The starting design was a 112-residue nanobody against a Trp operon repressor homolog from Ferrimonas.

Target sequence: MKESDYWDKALGLIVDQEGKDSASSLFNLLLTVDERDAIGARLAVMRALIQGELTQRQIAEQLNVSIATITRCSNTLKNLQPMERDKLQQQLLSAT

Starting design: EVQLVESGGGLVQAGGSLRLSCVASGITISNDLLAWYRQPPGNERDWVATIFGSFTNAADSVKGRFTVSRDNAKNTLYLQMNSLEPEDTATYYCWDLDNKIWGQGTLVTVSS

Modelled complex:
């Protein structure tokens, strides 16, 4: 999949932010409320999948997300290279 | 010592209201996926409501009657229960998915 030039520019801006407040200001500018909520929901789904305490059905019901979305998230996690997956999973679980 | 402690349970007449509290200590719950569950006498635990960030959801059986909320400054999760029915009689538990910890529960008894 090819990323757009503007997506690469956005990533550069994101990486350059110093601290949560600065990043929040950038995301408030670049994203709508619905888009920020979607990112938060995706994070909740990913953490629930990694923790393994809920079944995919329970995640779908409790977070009001389609089974198709849960399956895509699960497959995305499984398709990461092992070392990258461990690093990203640790980061996802430690987000504050 | 990491724990969740529920309070606010008790005996209430049908149609009444209660507010349950779940105070966390030893951990900060402000960004966690938190939930209320309940266990009716002699039955399995049932999901009641979930909160994560600004997102909330509740089981169909309690929608419109129960509201989950959080006060991050007090590190406390709440369940506001209105229009209580005898079928709501249960031990209510708070749960933190991120830290994999349950509270000890608070008993709610709704009399007809």
């Amino acid at each position: 999949m090819k990323e757009s030039d503007y997506w690469d520019k956005a990533l550069g801006l994101i990486v350059d932010q110093e601290g949560k407040d600065s990043a929040s200001s950038l995301f408030n500018l670049l994203l709508t409320v619905d888009e920020r909520d979607a990112i938060g929901a995706r994070l909740a789904v990913m953490r629930a999948l990694i923790q393994g305490e809920l079944t995919q059905r329970q995640i779908a019901e409790q977070l009001n997300v389609s089974i198709a979305t849960i399956t895509r998230c699960s497959n995305t996690l499984k398709n990461l290279q092992p070392m990258e997956r461990d690093k990203l999973q640790q980061q996802l679980l430690s987000a504050t | 010592e990491v724990q969740l402690v529920e309070s606010g349970g008790g005996l209430v007449q049908a149609g009444g209201s209660l507010r349950l509290s779940c105070v966390a200590s030893g951990i900060t719950i402000s960004n966690d996926l938190l939930a209320w569950y309940r266990q009716p006498p002699g039955n399995e635990r049932d999901w009641v409501a979930t909160i994560f960030g600004s997102f909330t959801n509740a089981a169909d059986s309690v929608k419109g009657r129960f509201t989950v909320s959080r006060d991050n400054a007090k590190n406390t999760l709440y369940l506001q229960m209105n229009s209580l029915e005898p079928e709501d009689t249960a031990t209510y538990y708070c749960w933190d998915l991120d830290n994999k910890i349950w509270g000890q529960g608070t008993l709610v008894t709704v009399s007809s």

Numbering is sequential along each chain, not by an antibody scheme. All structures and effects on binding are a prediction model's presumably reasonable guesses, not measurements.

The binder sat across two main patches. At one, its Tyr37, Trp47, Leu33, Phe55 and Asn57 met the target from Glu61 to Asn64. At the other, its Phe52 rested on target Ala44, while CDR3 residues Trp95, Leu97, Asp98 and Lys100 covered target Arg47, Ala48, Gln51, Glu53 and Leu54. Each mutant was built on and compared with the incumbent, the best design so far.

## F52L

All told, the F52L mutant was predicted to bind about as well as the starting design. In CDR2, phenylalanine had packed against target Ala44, which the smaller leucine only grazed. That contact apparently had some slack, but the incumbent stayed.

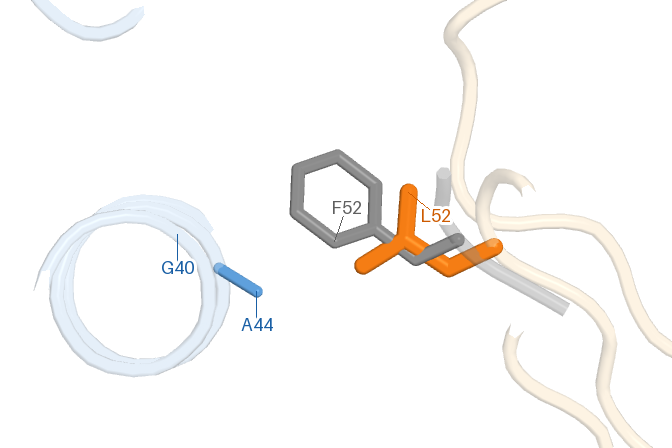
F52L beside target Gly40 and Ala44, with the old side chain gray, the new one orange and target residues blue. Only one of the repeated predictions is pictured each time, with dashes for its possible hydrogen bonds; the text goes by what most predictions agree on, which may be fewer bonds.

## F55Y+N57Y+W95I+D98E

In the model, F55Y+N57Y+W95I+D98E rendered the binder far less sticky. The old residues had supplied packing on both patches, a hydrogen bond to the backbone of target Glu61 and a salt bridge to target Arg47. The mutant had no reliable placement, and no single substitution could be blamed.

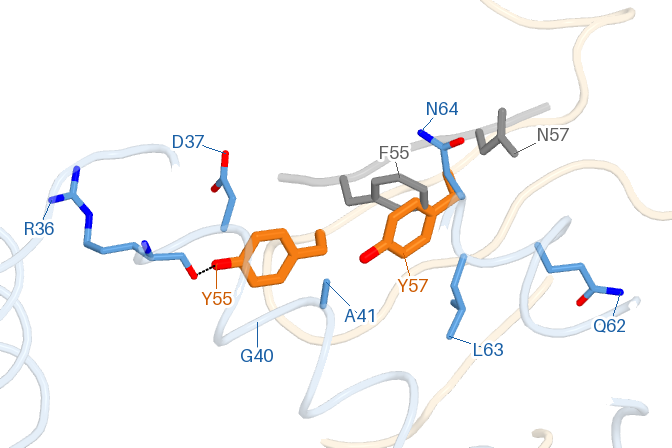
F55Y+N57Y near target Asp37, Gln62, Leu63 and Asn64.

## N31D+S54E+N57T+D98Q

Once N31D+S54E+N57T+D98Q was introduced, predicted binding became neither tighter nor weaker. The salt bridge to target Arg47 disappeared, as did binder Phe55's packing. In CDR2, Thr57 bonded to the target backbone at Gln62 instead of Glu61 and packed against Gln62 and Leu63, while binder Thr50 gained a bond to Gln62. Gains and losses may have cancelled.

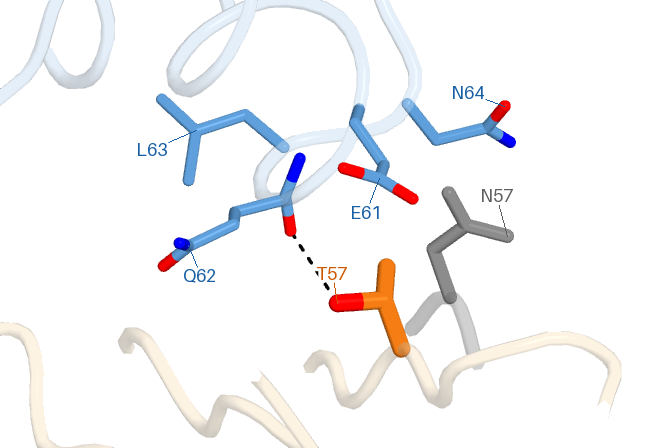
N57T with target Glu61, Gln62, Leu63 and Asn64.

## T50S

Overall, the T50S mutant was predicted to bind more weakly. The CDR2 threonine had only brushed target Gln62 and Leu63, whereas serine hydrogen-bonded to the Gln62 backbone. The contacts did not explain the decline, though threonine's methyl group may have filled useful space.

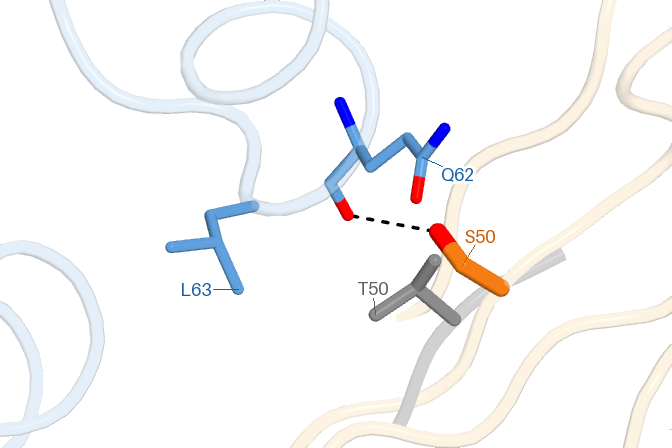
T50S beside target Gln62 and Leu63.

## T50I+F52V+F55M+L97I

As modelled, T50I+F52V+F55M+L97I left the binder no more or less sticky. Its Ile50 packed against target Gln62 and Leu63, Val52 kept target Ala44, and Met55 kept target Leu63 but not Asn64. Binder Leu33 lost Leu63, and position 97 shifted from target Ala48 and Gln51 to Glu53 and Leu54. These hydrophobic exchanges seemed only to redistribute packing.

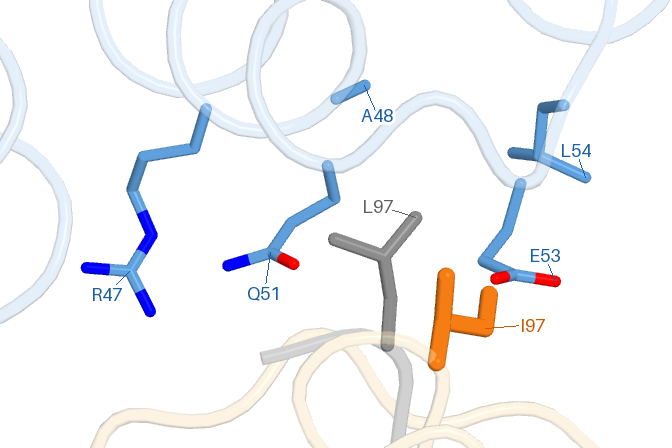
L97I among target Arg47, Ala48, Gln51, Glu53 and Leu54.

## D32E+T50V+F52R+L97G

With D32E+T50V+F52R+L97G, the design became a much weaker binder in the prediction, with no trustworthy pose. Arginine put a charge where binder Phe52 had met target Ala44, and glycine removed the side chain that had covered target Ala48. Either could have hurt, but neither was tested alone.

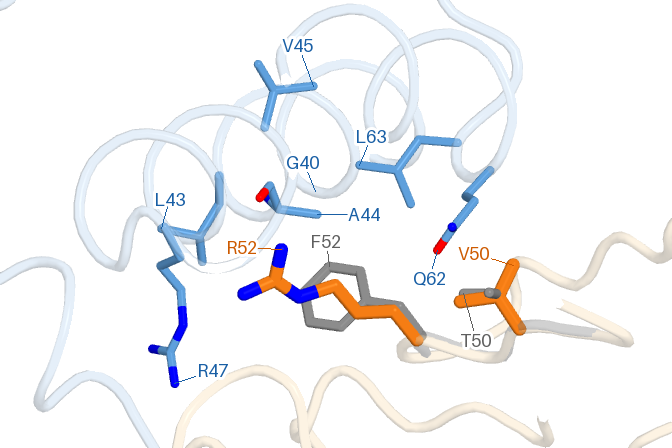
F52R+T50V laid onto the incumbent's pose, near target Ala44, Arg47, Gln62 and Leu63.

## D32V+S54T+F55Y+L97F

The D32V+S54T+F55Y+L97F mutant was computed to bind far more weakly, and its position was uncertain. Binder Asp32 and Ser54 had made little or no contact, so suspicion fell on the added hydroxyl near target Leu63 and the bulky ring near target Ala48. Their effects were not separated.

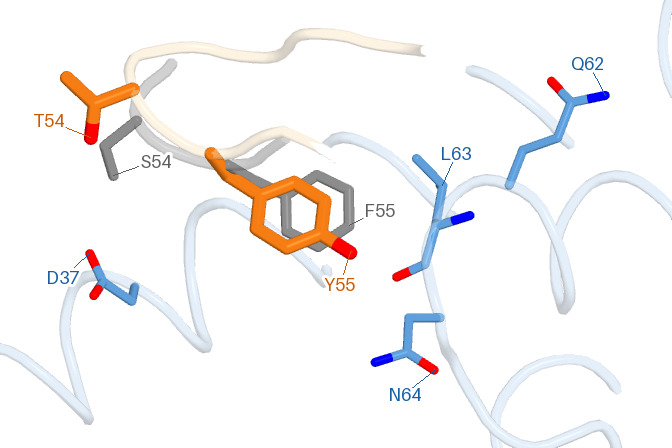
F55Y+S54T laid onto the incumbent's pose, near target Asp37, Leu63 and Asn64.

## D32A+F55D+L97N+D98P

In the prediction, D32A+F55D+L97N+D98P made the binder much less sticky and left no dependable pose. Two of its hydrophobic packing residues turned polar, while proline removed the salt bridge to target Arg47 and constrained the CDR3 backbone. Any of these might have contributed.

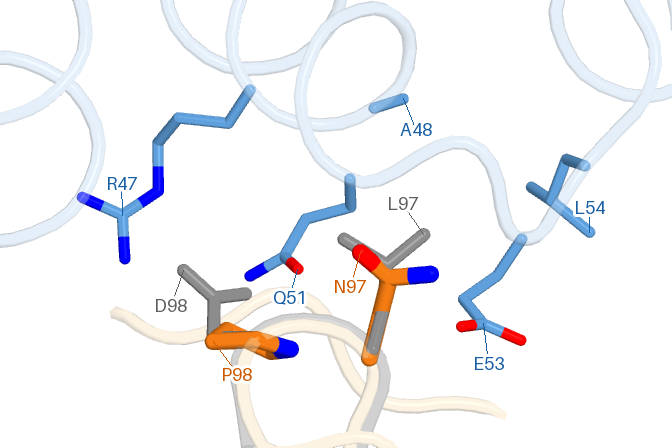
L97N+D98P laid onto the incumbent's pose, near target Arg47, Ala48 and Gln51.

## N31D

Once N31D was introduced, the binder was expected to be neither tighter nor weaker. The CDR1 asparagine had skimmed target Lys20 and Thr96, and aspartate skimmed only Thr96. The new charge formed no salt bridge with the lysine, consistent with a loosely engaged position.

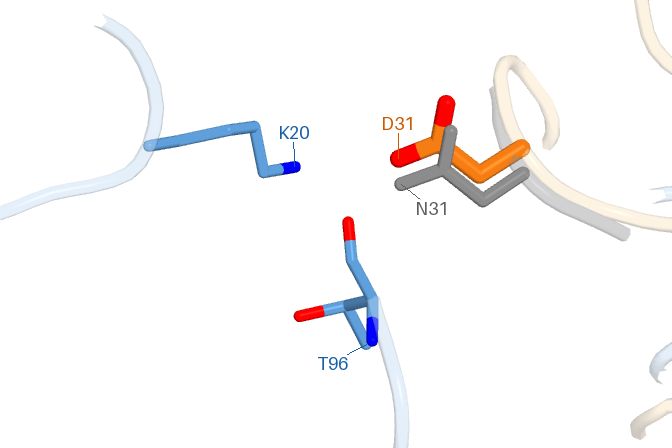
N31D near target Lys20 and Thr96.

## W95F

On balance, the W95F mutant bound no differently in the model. Tryptophan had lain against target Glu53 and Leu54, while the smaller ring hardly reached Glu53. Elsewhere in CDR3, Leu97 lost its packing on target Gln51, but Lys100 gained a bond to that residue's backbone, perhaps compensating.

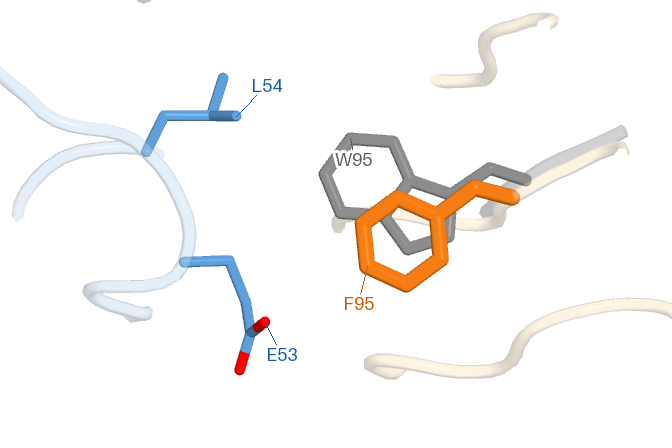
W95F beside target Glu53 and Leu54.

## N57D

As computed, N57D rendered the binder far less sticky, with no convincing placement. Asparagine had hydrogen-bonded to the backbone of target Glu61. Aspartate has a similar shape but cannot donate a bond to a carbonyl and would be repelled by it. A need for a small donor would also fit the threonine tolerated earlier.

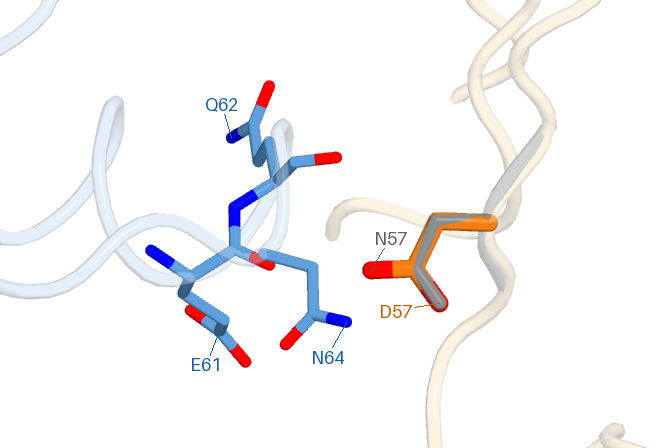
N57D laid onto the incumbent's pose, near target Glu61, Gln62 and Asn64.

## D98T

With D98T in place, predicted binding was neither tighter nor weaker. Threonine gave up the packing and salt bridge with target Arg47 but kept the main-chain bond to target Gln51. The backbone of binder Asn31 picked up Arg47, so the salt bridge appeared replaceable. The starting design remained the incumbent.

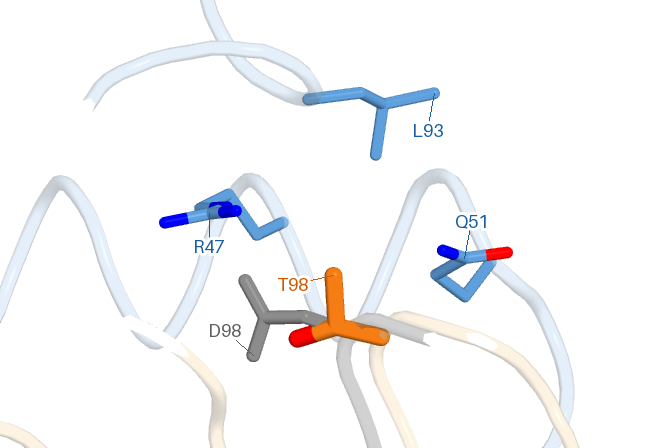
D98T with target Arg47, Gln51 and Leu93.

## T28D+T50I+D98N+N99H

All told, the T28D+T50I+D98N+N99H mutant was predicted to bind more strongly, and it became the incumbent. Binder Ile50 packed against target Gln62. Binder Asn98 lost the salt bridge but still touched target Arg47 and Gln51, and added a hydrogen bond to the backbone of target Leu93. The binder's His99 only grazed Gln51, and its Asp28 made no lasting contact.

Three unchanged binder residues also gained: Asn31 bonded through its backbone to target Arg47, Leu33 reached target Ala44, and Phe52 reached target Leu43. This suggested a closer overall fit, though no one substitution could be credited.

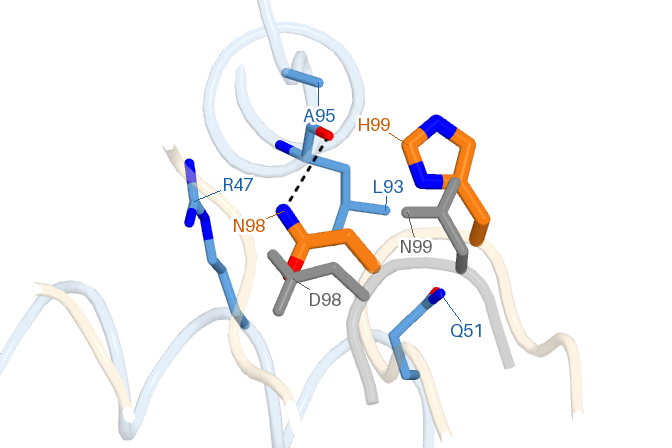
D98N+N99H with target Arg47, Gln51, Leu93 and Ala95.

## L97R

In the model, L97R made the binder far less sticky than the new incumbent, and no reliable pose emerged. Leucine had nestled against target Arg47, Ala48 and Gln51, with a main-chain bond to Gln51. A long, positive side chain probably suited neither the space nor the charge of Arg47.

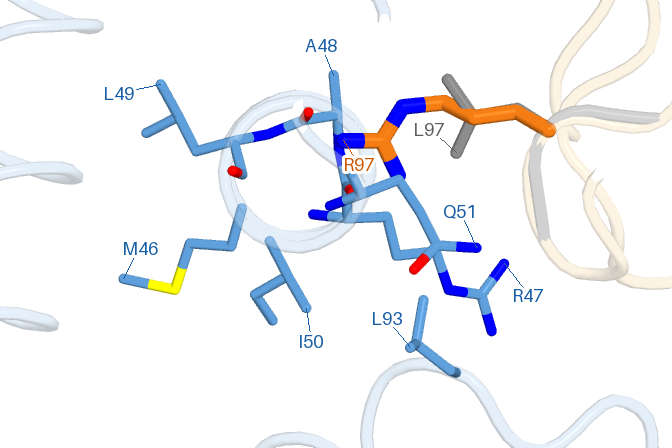
L97R laid onto the incumbent's pose, near target Arg47, Ala48 and Gln51.

## A35F

Once A35F was introduced, the design became a tighter predicted binder and took over as incumbent. The alanine at the end of CDR1 had made no stable contact, whereas phenylalanine reached target Leu54 and Gln62, plausibly filling a gap between the two patches. Binder Ile50 moved from target Gln62 to Leu63, and binder Leu33 gained packing against target Arg47.

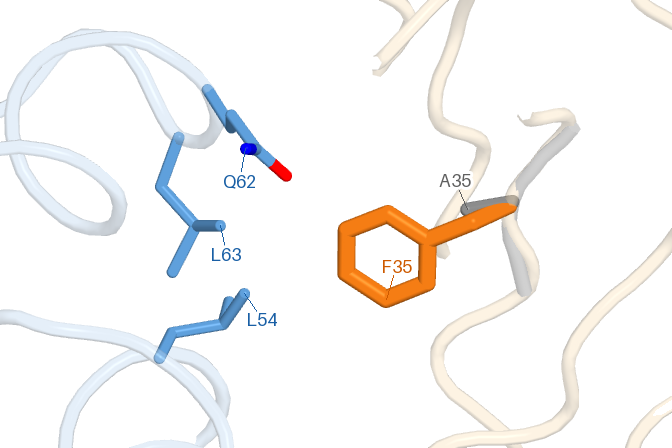
A35F with target Leu54, Gln62 and Leu63.

## N31G+F52P+F55L+L97Y

The N31G+F52P+F55L+L97Y mutant was expected to bind far more weakly and could not be placed with confidence. CDR2 lost the rings that had covered target Leu43, Ala44, Leu63 and Asn64, and proline may have distorted the loop. Tyrosine may also have been too large beside target Ala48, but the causes were not isolated.

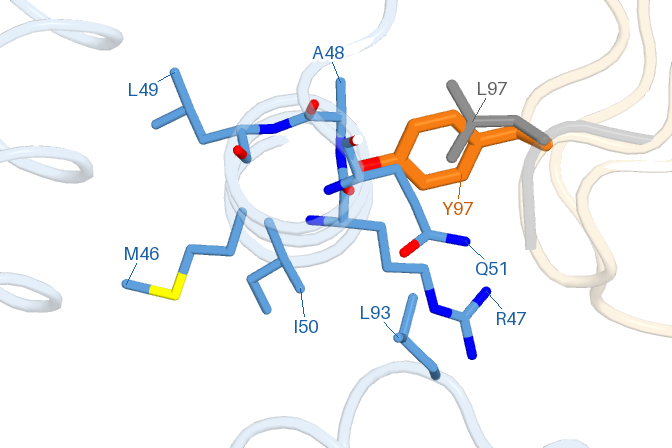
L97Y laid onto the incumbent's pose, near target Arg47, Ala48 and Gln51.

## D28T+F35A+A58Y+N98D

As modelled, D28T+F35A+A58Y+N98D rendered the binder much less sticky. Its Ala35 no longer reached target Leu54 or Gln62, and its Asp98 regained the salt bridge to target Arg47 but lost the bond to target Leu93. Binder Asn31 and Leu33 also lost contacts, while Thr28 and Tyr58 made no steady ones. Undoing earlier gains was the likely cause, although an indirect effect of Tyr58 remained possible.

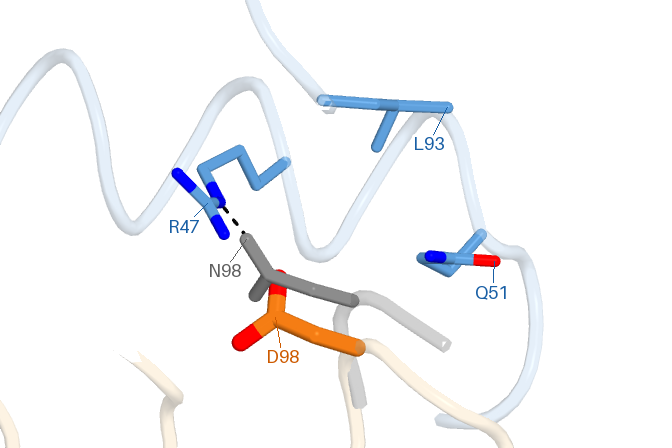
N98D with target Arg47, Gln51 and Leu93.

## The final design

The best design carried T28D+A35F+T50I+D98N+N99H. It was predicted to bind far better than the start, with moderate confidence in its interface.

Final sequence: EVQLVESGGGLVQAGGSLRLSCVASGIDISNDLLFWYRQPPGNERDWVAIIFGSFTNAADSVKGRFTVSRDNAKNTLYLQMNSLEPEDTATYYCWDLNHKIWGQGTLVTVSS

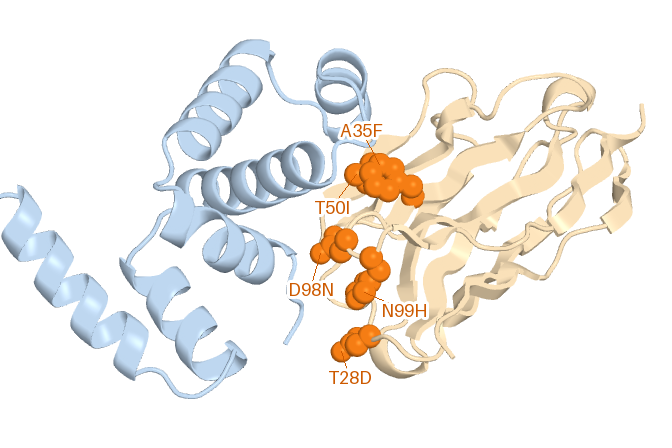
The whole final complex, with the target pale blue, the binder pale orange and side chains that differ from the start as orange spheres.

The predictions favored a continuous hydrophobic face on the binder: Leu33 and Phe52 over target Ala44, Phe35 between target Leu54 and Gln62, Ile50 and Phe55 on target Leu63, and Leu97 against target Arg47, Ala48 and Gln51. The ring at 35 was the only gain traced to one substitution. Binder positions 52 and 95 tolerated smaller hydrophobic residues, while Tyr37, Trp47 and Lys100 made contacts but were never varied.

Among the binder's polar contacts, the predictions favored a small, neutral hydrogen-bond donor at 57, facing the target backbone at Glu61 and Gln62. Position 98 needed no charge, and asparagine there reached the backbone of target Leu93. They disfavored aspartate at 57, serine at 50 and arginine at 97. Every mutant with anything but leucine or isoleucine at 97 fared far worse, although only arginine was tested alone.